# Substitutions in a nanobody designed against a DUF4404 family protein

Target, a DUF4404 family protein from Methylothermaceae: MSEESKRRLSEGLARLQAELENLEADEATRQRLGDLARRVERQLEAGGEESHDSLLKELEAELLRFEVEHPRLTAILNDIMVALANMGI

Starting nanobody (numbered sequentially): DVQLQASGGGSVQAGGSLRLSCVASQNISGVYVMGWYRQVPGSQRERVALIVGRRIEYAGSVEGRFTISRDNAKNSIYLQMNNLKPEDSAVYYCRAAFGEYYWGQGTQVTVSS

Co-folded model of the target and the binder:
């Protein structure tokens, strides 16, 4: 994992964690996003178990659930997905 | 700030086609989430088509008739609309994620029966 991609992913993760503290969403959505944040965190560690493609697919699925009312979260997840795509190839 | 300029709207007979374009003021190669929405007076904007990475989703009412695409070299997002129906009449807006999830300016589509 390049240092640039790792830095971008770390910044995205920090933004996601901060956004989740104030997110107005049902508990199931909060739990799924919390789980995704933990999975992103594991990607920052050497020897992460999950493929970047599997995590990208789950992030895409979560974004498809959002209404227009979560624009900041959408932008944060966009940046995380870009960083993941740049790391795995 | 990012600007999104939608164009290509107009008047067309039912069964006709239009292609909407949305030009961004910044490079779209780093944009993973982008889409088209539409609004009729008195209603909320509804999602018409969305790109999320490699996934594309359409509203059921337009599936098989509309195609979203992107051209990174032209910083553009497109909506090809075929077999248009009067119920497709609306103001169409594009939206894309550039650090924020920005709305574009709208373009009017009017379909006559």

All structures and binding outcomes described here come from prediction, and none has been measured.

(1) Computationally, the binder carrying G30I+Y32L+Y101N binds far less favorably than the starting design, which is the current lead. In the lead, the CDR1 backbone at G30 and Y32 hydrogen-bonds to target N78, the Y32 ring lies against target M81, V82 and A85, and Y101 in CDR3 covers target P71 and T74. The variant cannot be placed reliably on the target. Removing both aromatic rings may cost too much contact surface, although no single substitution can be blamed.

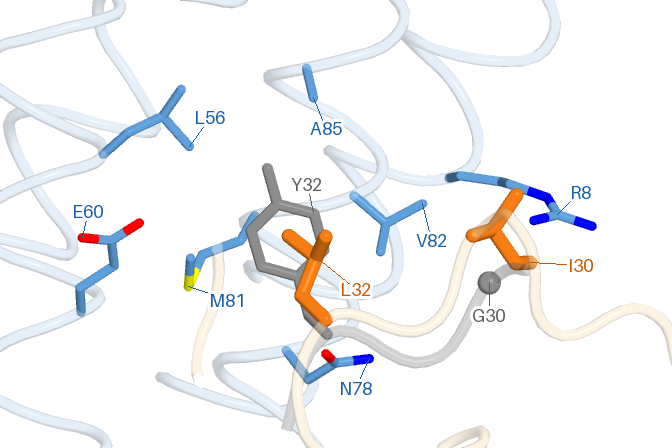
Y32L and G30I near target N78, M81, V82 and A85, with old side chains in gray, new ones in orange and target residues in blue. Here and below, any dashes link polar atoms that lie close in one sampled model; the text counts only contacts that most of the models share.

(2) With E57F+A97S+G99F, the binder likely ranks far below the current lead. E57 in CDR2 originally rests against target L64, while in CDR3 A97 meets target N78 and G99 grazes target R15, A75 and D79. No dependable binding geometry emerges, so the effects of the added rings and the hydroxyl cannot be separated.

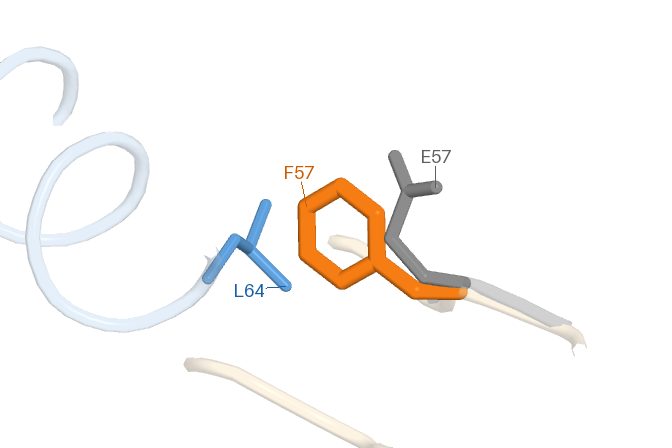
E57F beside target L64, with the variant overlaid on the earlier design's pose.

(3) Once G30N+G99P+E100K is introduced, the binder is predicted to bind more loosely than the current lead. Before the change, G30 makes its backbone hydrogen bond to target N78, and G99 and E100 only brush the surface around target A75. The variant's placement is uncertain. Proline restricts the CDR3 backbone and lysine reverses a charge, but neither is tested alone.

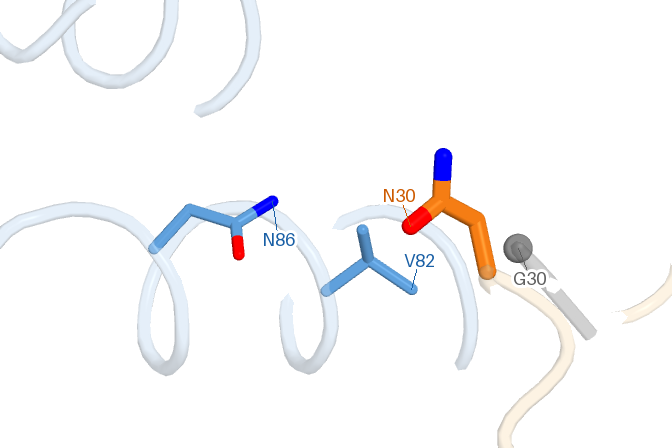
G30N near target V82 and N86.

(4) With R95F, the modelled binder grips the target much worse than the current lead. R95 in CDR3 donates a hydrogen bond to the backbone of target V68, which phenylalanine cannot do, and the variant has no well-defined bound position. This site appears to suit a long, polar side chain better than a hydrophobic ring.

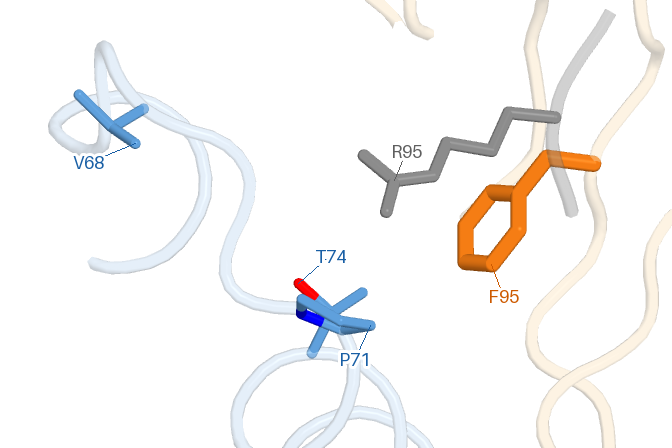
R95F near target V68, P71 and T74.

(5) Computationally, the binder carrying Y32I+A97L compares very unfavorably with the current lead. Y32 had covered target M81, V82 and A85, and A97 had sat against target N78, but the new complex is too uncertain to assign contacts. Isoleucine may cover less of the hydrophobic patch, or leucine may crowd a space that fits alanine.

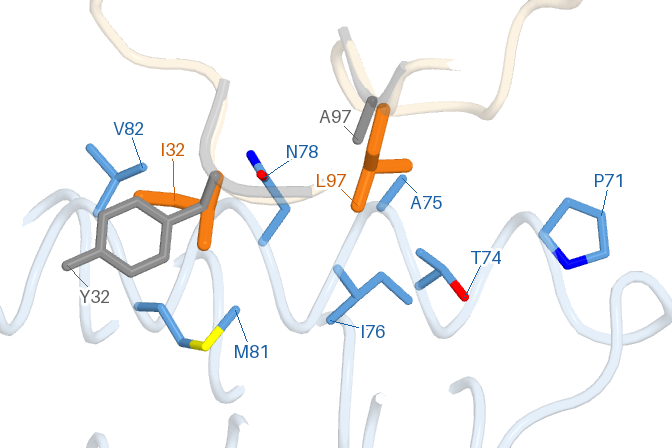
Y32I and A97L near target T74, A75, N78, M81 and V82, with the variant overlaid on the earlier design's pose.

(6) With G30N+E57D, the binder likely ranks above the current lead. N30 keeps the backbone hydrogen bond to target N78 and adds side-chain contact with target V82, while the shorter D57 still meets target L64. The added contact is a plausible source of the gain, though the substitutions are not separated. G30N is also present in variant 3, suggesting that the CDR3 changes caused that loss. This variant becomes the current lead.

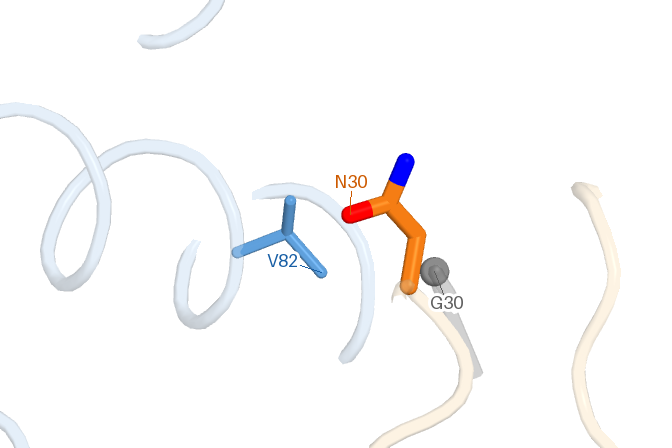
G30N beside target V82.

(7) Once R55F+A97L is introduced, the binder is expected to bind far more loosely than the current lead. R55 in CDR2 had stretched along target E60, A61 and L64, and A97 had touched target N78. No reliable arrangement is found for the variant. Phenylalanine removes a positive charge beside an acidic residue, but A97L, shared with variant 5, could also be responsible.

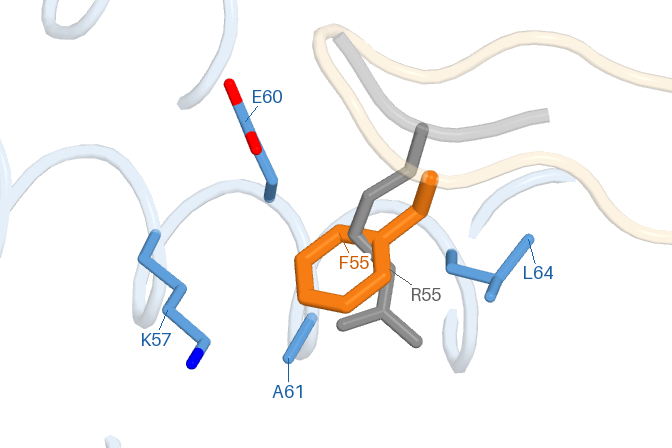
R55F near target K57, E60, A61 and L64.

(8) With Y101K, the binder is predicted to grip the target much worse than the current lead. In this lead, Y101 hydrogen-bonds to target E67 and lies across that residue, P71 and T74. Lysine could in principle pair with the glutamate, yet the variant finds no settled position. A flexible, charged chain is probably a poor replacement for the broad tyrosine ring.

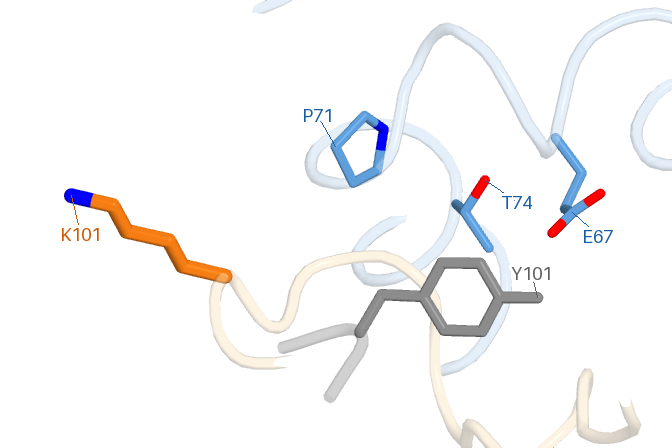
Y101K near target E67, P71 and T74, with the variant overlaid on the earlier design's pose.

(9) Computationally, the binder carrying A97L+Y101K binds far less favorably than the current lead. The positions that met target N78 and target E67, P71 and T74 are both altered, and the placement is again unreliable. Because Y101K alone produces a large loss, this shows only that A97L does not rescue it.

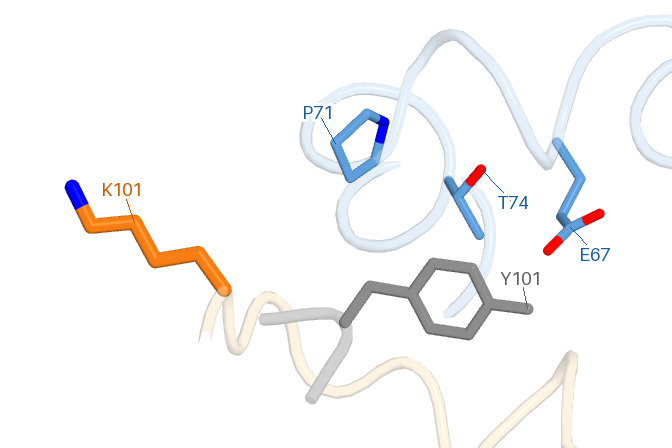
Y101K near target E67, P71 and T74, with this double variant overlaid on the earlier design's pose.

(10) With A97I, the binder likely ranks below the current lead. Alanine contacts target N78, whereas isoleucine contacts target T74 instead. The larger, branched side chain apparently fits less well beside the target helix, and its extra hydrophobic surface does not compensate.

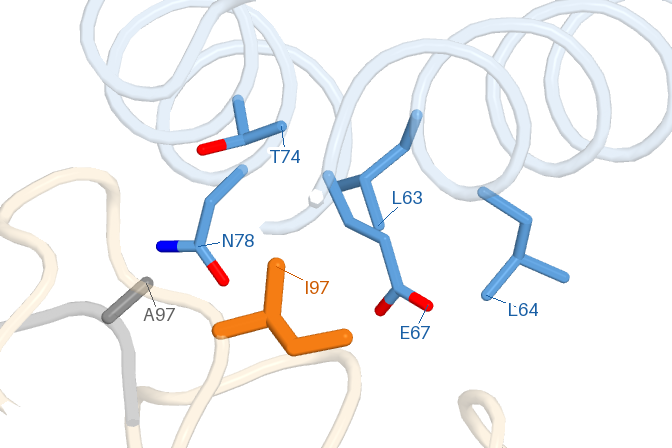
A97I among target L63, L64, E67, T74 and N78.

(11) Once G53A+Y101F is introduced, the modelled binder binds far more loosely than the current lead. G53 in CDR2 had only skimmed target E60. Phenylalanine preserves the ring that covered target P71 and T74 but lacks the hydroxyl available to target E67. With no trustworthy model of the complex, the loss could reflect that missing group, a change in the CDR2 turn, or both.

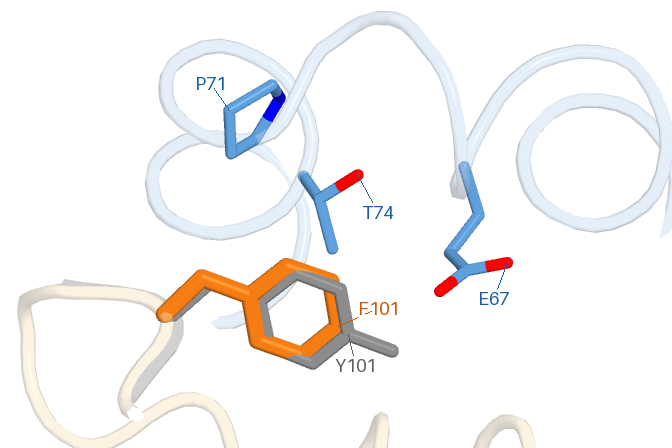
Y101F near target E67, P71 and T74, with the variant overlaid on the earlier design's pose.

(12) With A97R, the binder is expected to grip the target worse than the current lead. It docks differently: position 97 leaves target N78, and the arginine meets target H52 and forms a salt bridge with target D53. Together with A97I, this suggests that the original arrangement has little room for a large side chain here.

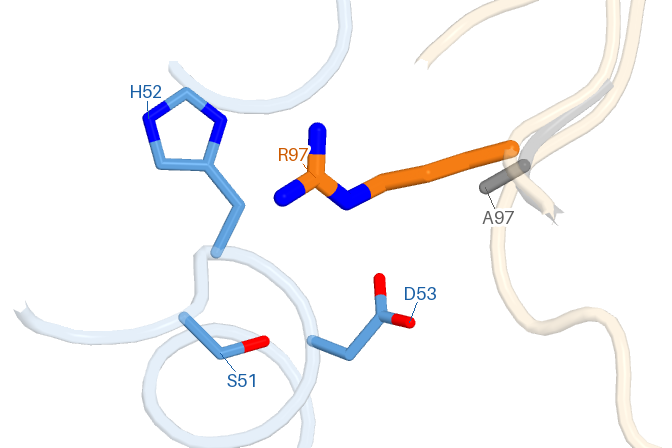
A97R near target S51, H52 and D53, with the old binder overlaid on the new pose.

(13) Computationally, the binder carrying G99S binds favorably compared with the current lead. Glycine had grazed target R15, A75 and D79, and serine makes only faint contact with A75, so the contacts do not explain the gain. Serine may reduce the flexibility of CDR3. This variant becomes the current lead.

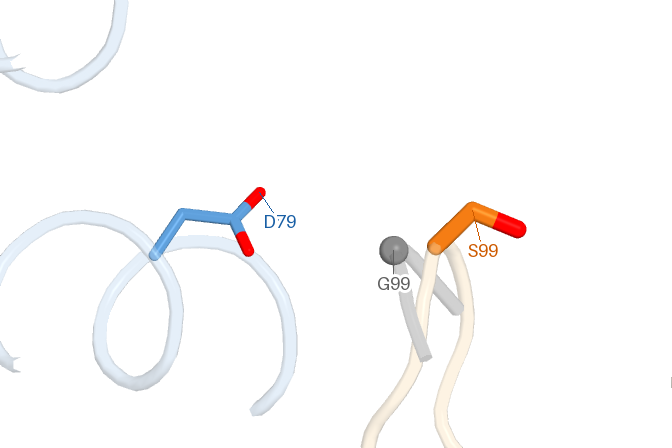
G99S near target D79.

(14) With D57E+R95H+Y101L, the binder likely ranks below the current lead. Position 57 still meets target L64. H95 hydrogen-bonds to target E67, where R95 had only brushed target V68 and P71, and framework Y37 also gains contact with E67. L101 keeps target P71 but exchanges T74 for V68. The new contacts bring no net benefit, possibly because the tyrosine ring is lost.

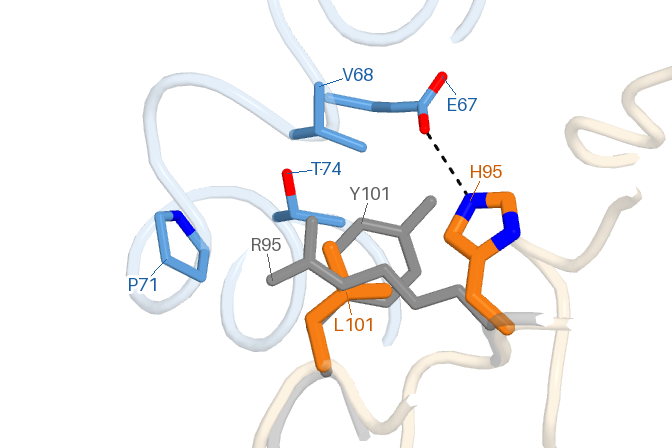
Y101L and R95H near target E67, V68, P71 and T74.

(15) Once V33L+E100M+Y101I is introduced, the binder is predicted to bind far more loosely than the current lead. In CDR1, L33 retains the backbone hydrogen bond to target N78, but its side chain shifts from target T74 to L63. I101 keeps target T74 and trades P71 for A75, while position 100 stays peripheral. In CDR2, R55 gains a salt bridge with target E60 but leaves L64, V52 loses target L63, and R54 loses its backbone hydrogen bond to E60. The substitutions seem to disturb the fit across the interface.

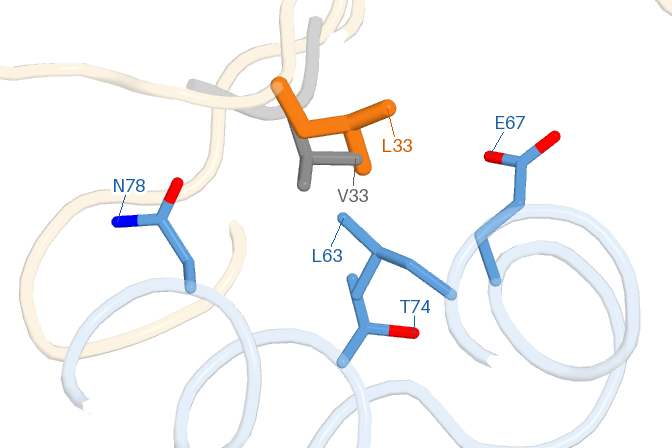
V33L near target L63, E67, T74 and N78.

(16) With V52N+R55Y, the modelled binder grips the target much worse than the current lead. V52 had nestled against target E60, L63 and L64, with R55 alongside E60 and L64. The variant cannot be docked with any certainty. A polar amide probably suits the leucine patch poorly, and tyrosine removes a positive charge near E60; either could contribute.

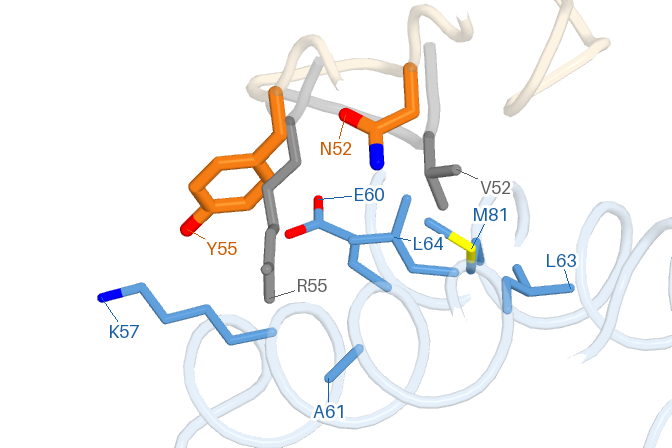
V52N and R55Y near target E60, L63, L64 and M81, with the variant overlaid on the earlier design's pose.

(17) Computationally, the binder carrying V31N compares very unfavorably with the current lead. V31 makes only marginal contact with target N78, so direct contacts do not explain why the variant lacks a reliable placement. Valine may help shape the CDR1 backbone, which hydrogen-bonds to N78 from the neighboring positions.

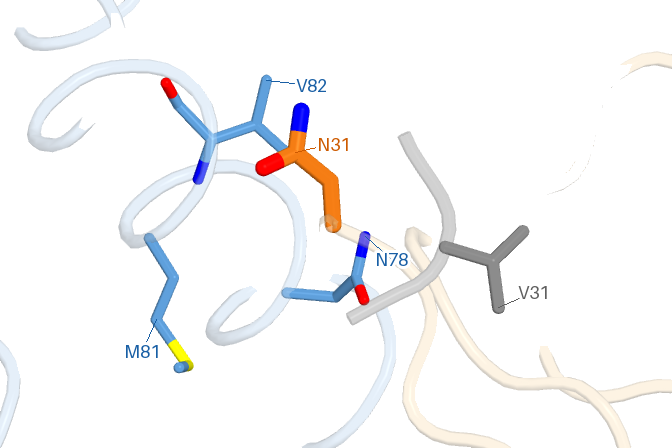
V31N near target N78, M81 and V82, with the variant overlaid on the earlier design's pose.

(18) With L50Y+G53R+S99D, the binder likely ranks above the current lead. In CDR2, Y50 rests on target L64, which leucine scarcely reached. R53 replaces a nearly contact-free glycine, lying along target L56, E60 and M81 and forming a salt bridge with E60. D99 remains peripheral, near target R15 and A75. Elsewhere, Y37 moves from target V68 to a hydrogen bond with target E69, and R95 forms a salt bridge with E69. Framework R47 loses its hydrogen bond to the target L64 backbone, and R54 its salt bridge with target D53. Fuller CDR2 packing and complementary charges plausibly explain the gain, though no substitution is isolated. This variant becomes the current lead.

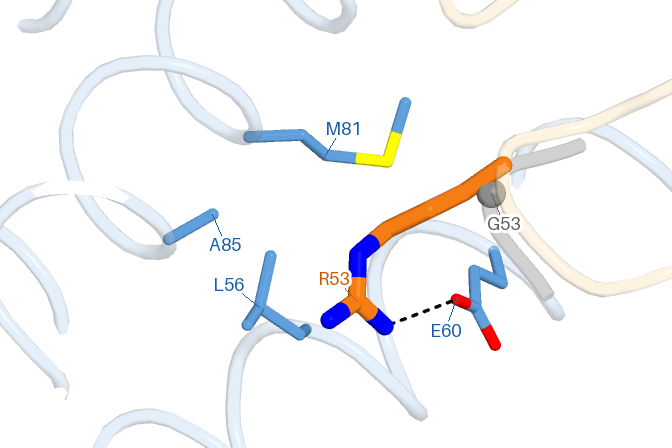
G53R among target L56, E60, M81 and A85.

(19) Once V31Q+R54E is introduced, the binder is expected to bind far more loosely than the current lead. Q31 gains a hydrogen bond to target N78, but N30 loses its own. E54 places a negative charge close to target E60, which R54 had lightly touched. R53 leaves target M81 and gains a salt bridge with target D53, Y37 returns from target E69 to V68, and R47 regains the target L64 backbone. Charge repulsion and a disturbed CDR1 are both plausible causes.

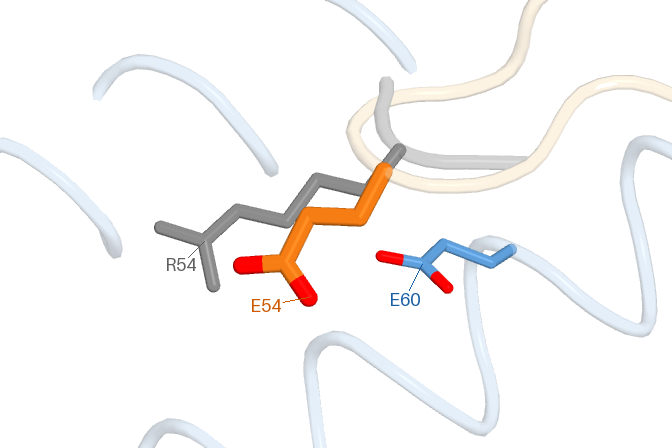
R54E beside target E60.

The best design overall is variant 18, which differs from the start by G30N+L50Y+G53R+E57D+G99D. It is predicted to bind far better than the starting nanobody, and its interface is modelled with confidence.

Final sequence: DVQLQASGGGSVQAGGSLRLSCVASQNISNVYVMGWYRQVPGSQRERVAYIVRRRIDYAGSVEGRFTISRDNAKNSIYLQMNNLKPEDSAVYYCRAAFDEYYWGQGTQVTVSS

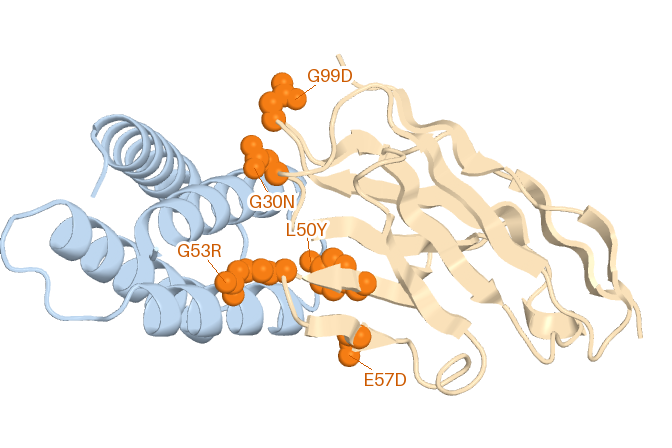
The whole final complex, with the target in pale blue, the binder in pale orange and side chains that differ from the start as orange spheres.

The predictions favor a binder that meets target N78 with backbone hydrogen bonds from positions 30, 32 and 33, and covers the nearby hydrophobic helical surface. Y32 lies over target M81, V82 and A85, N30 adds to the V82 contact, and compact V33 meets target T74. In CDR2, Y50 and V52 supply nonpolar surface around target L63 and L64. The target's acidic residues are matched by arginines, R53 and R55 at E60 and R95 at E69, where Y37 adds a hydrogen bond. CDR3 fares best with a small alanine at 97 and tyrosine at 101, over target P71 and T74. Position 99 lies at the margin and accommodates serine or aspartate.

The clearest changes to avoid, each unfavorable on its own in the predictions, are a large side chain at 97, phenylalanine at 95, lysine at 101 and asparagine at 31. Evidence from combined substitutions also argues, less firmly, against replacing Y32, enlarging V33, making position 52 polar, putting an aromatic residue at 55 or placing a negative charge near target E60.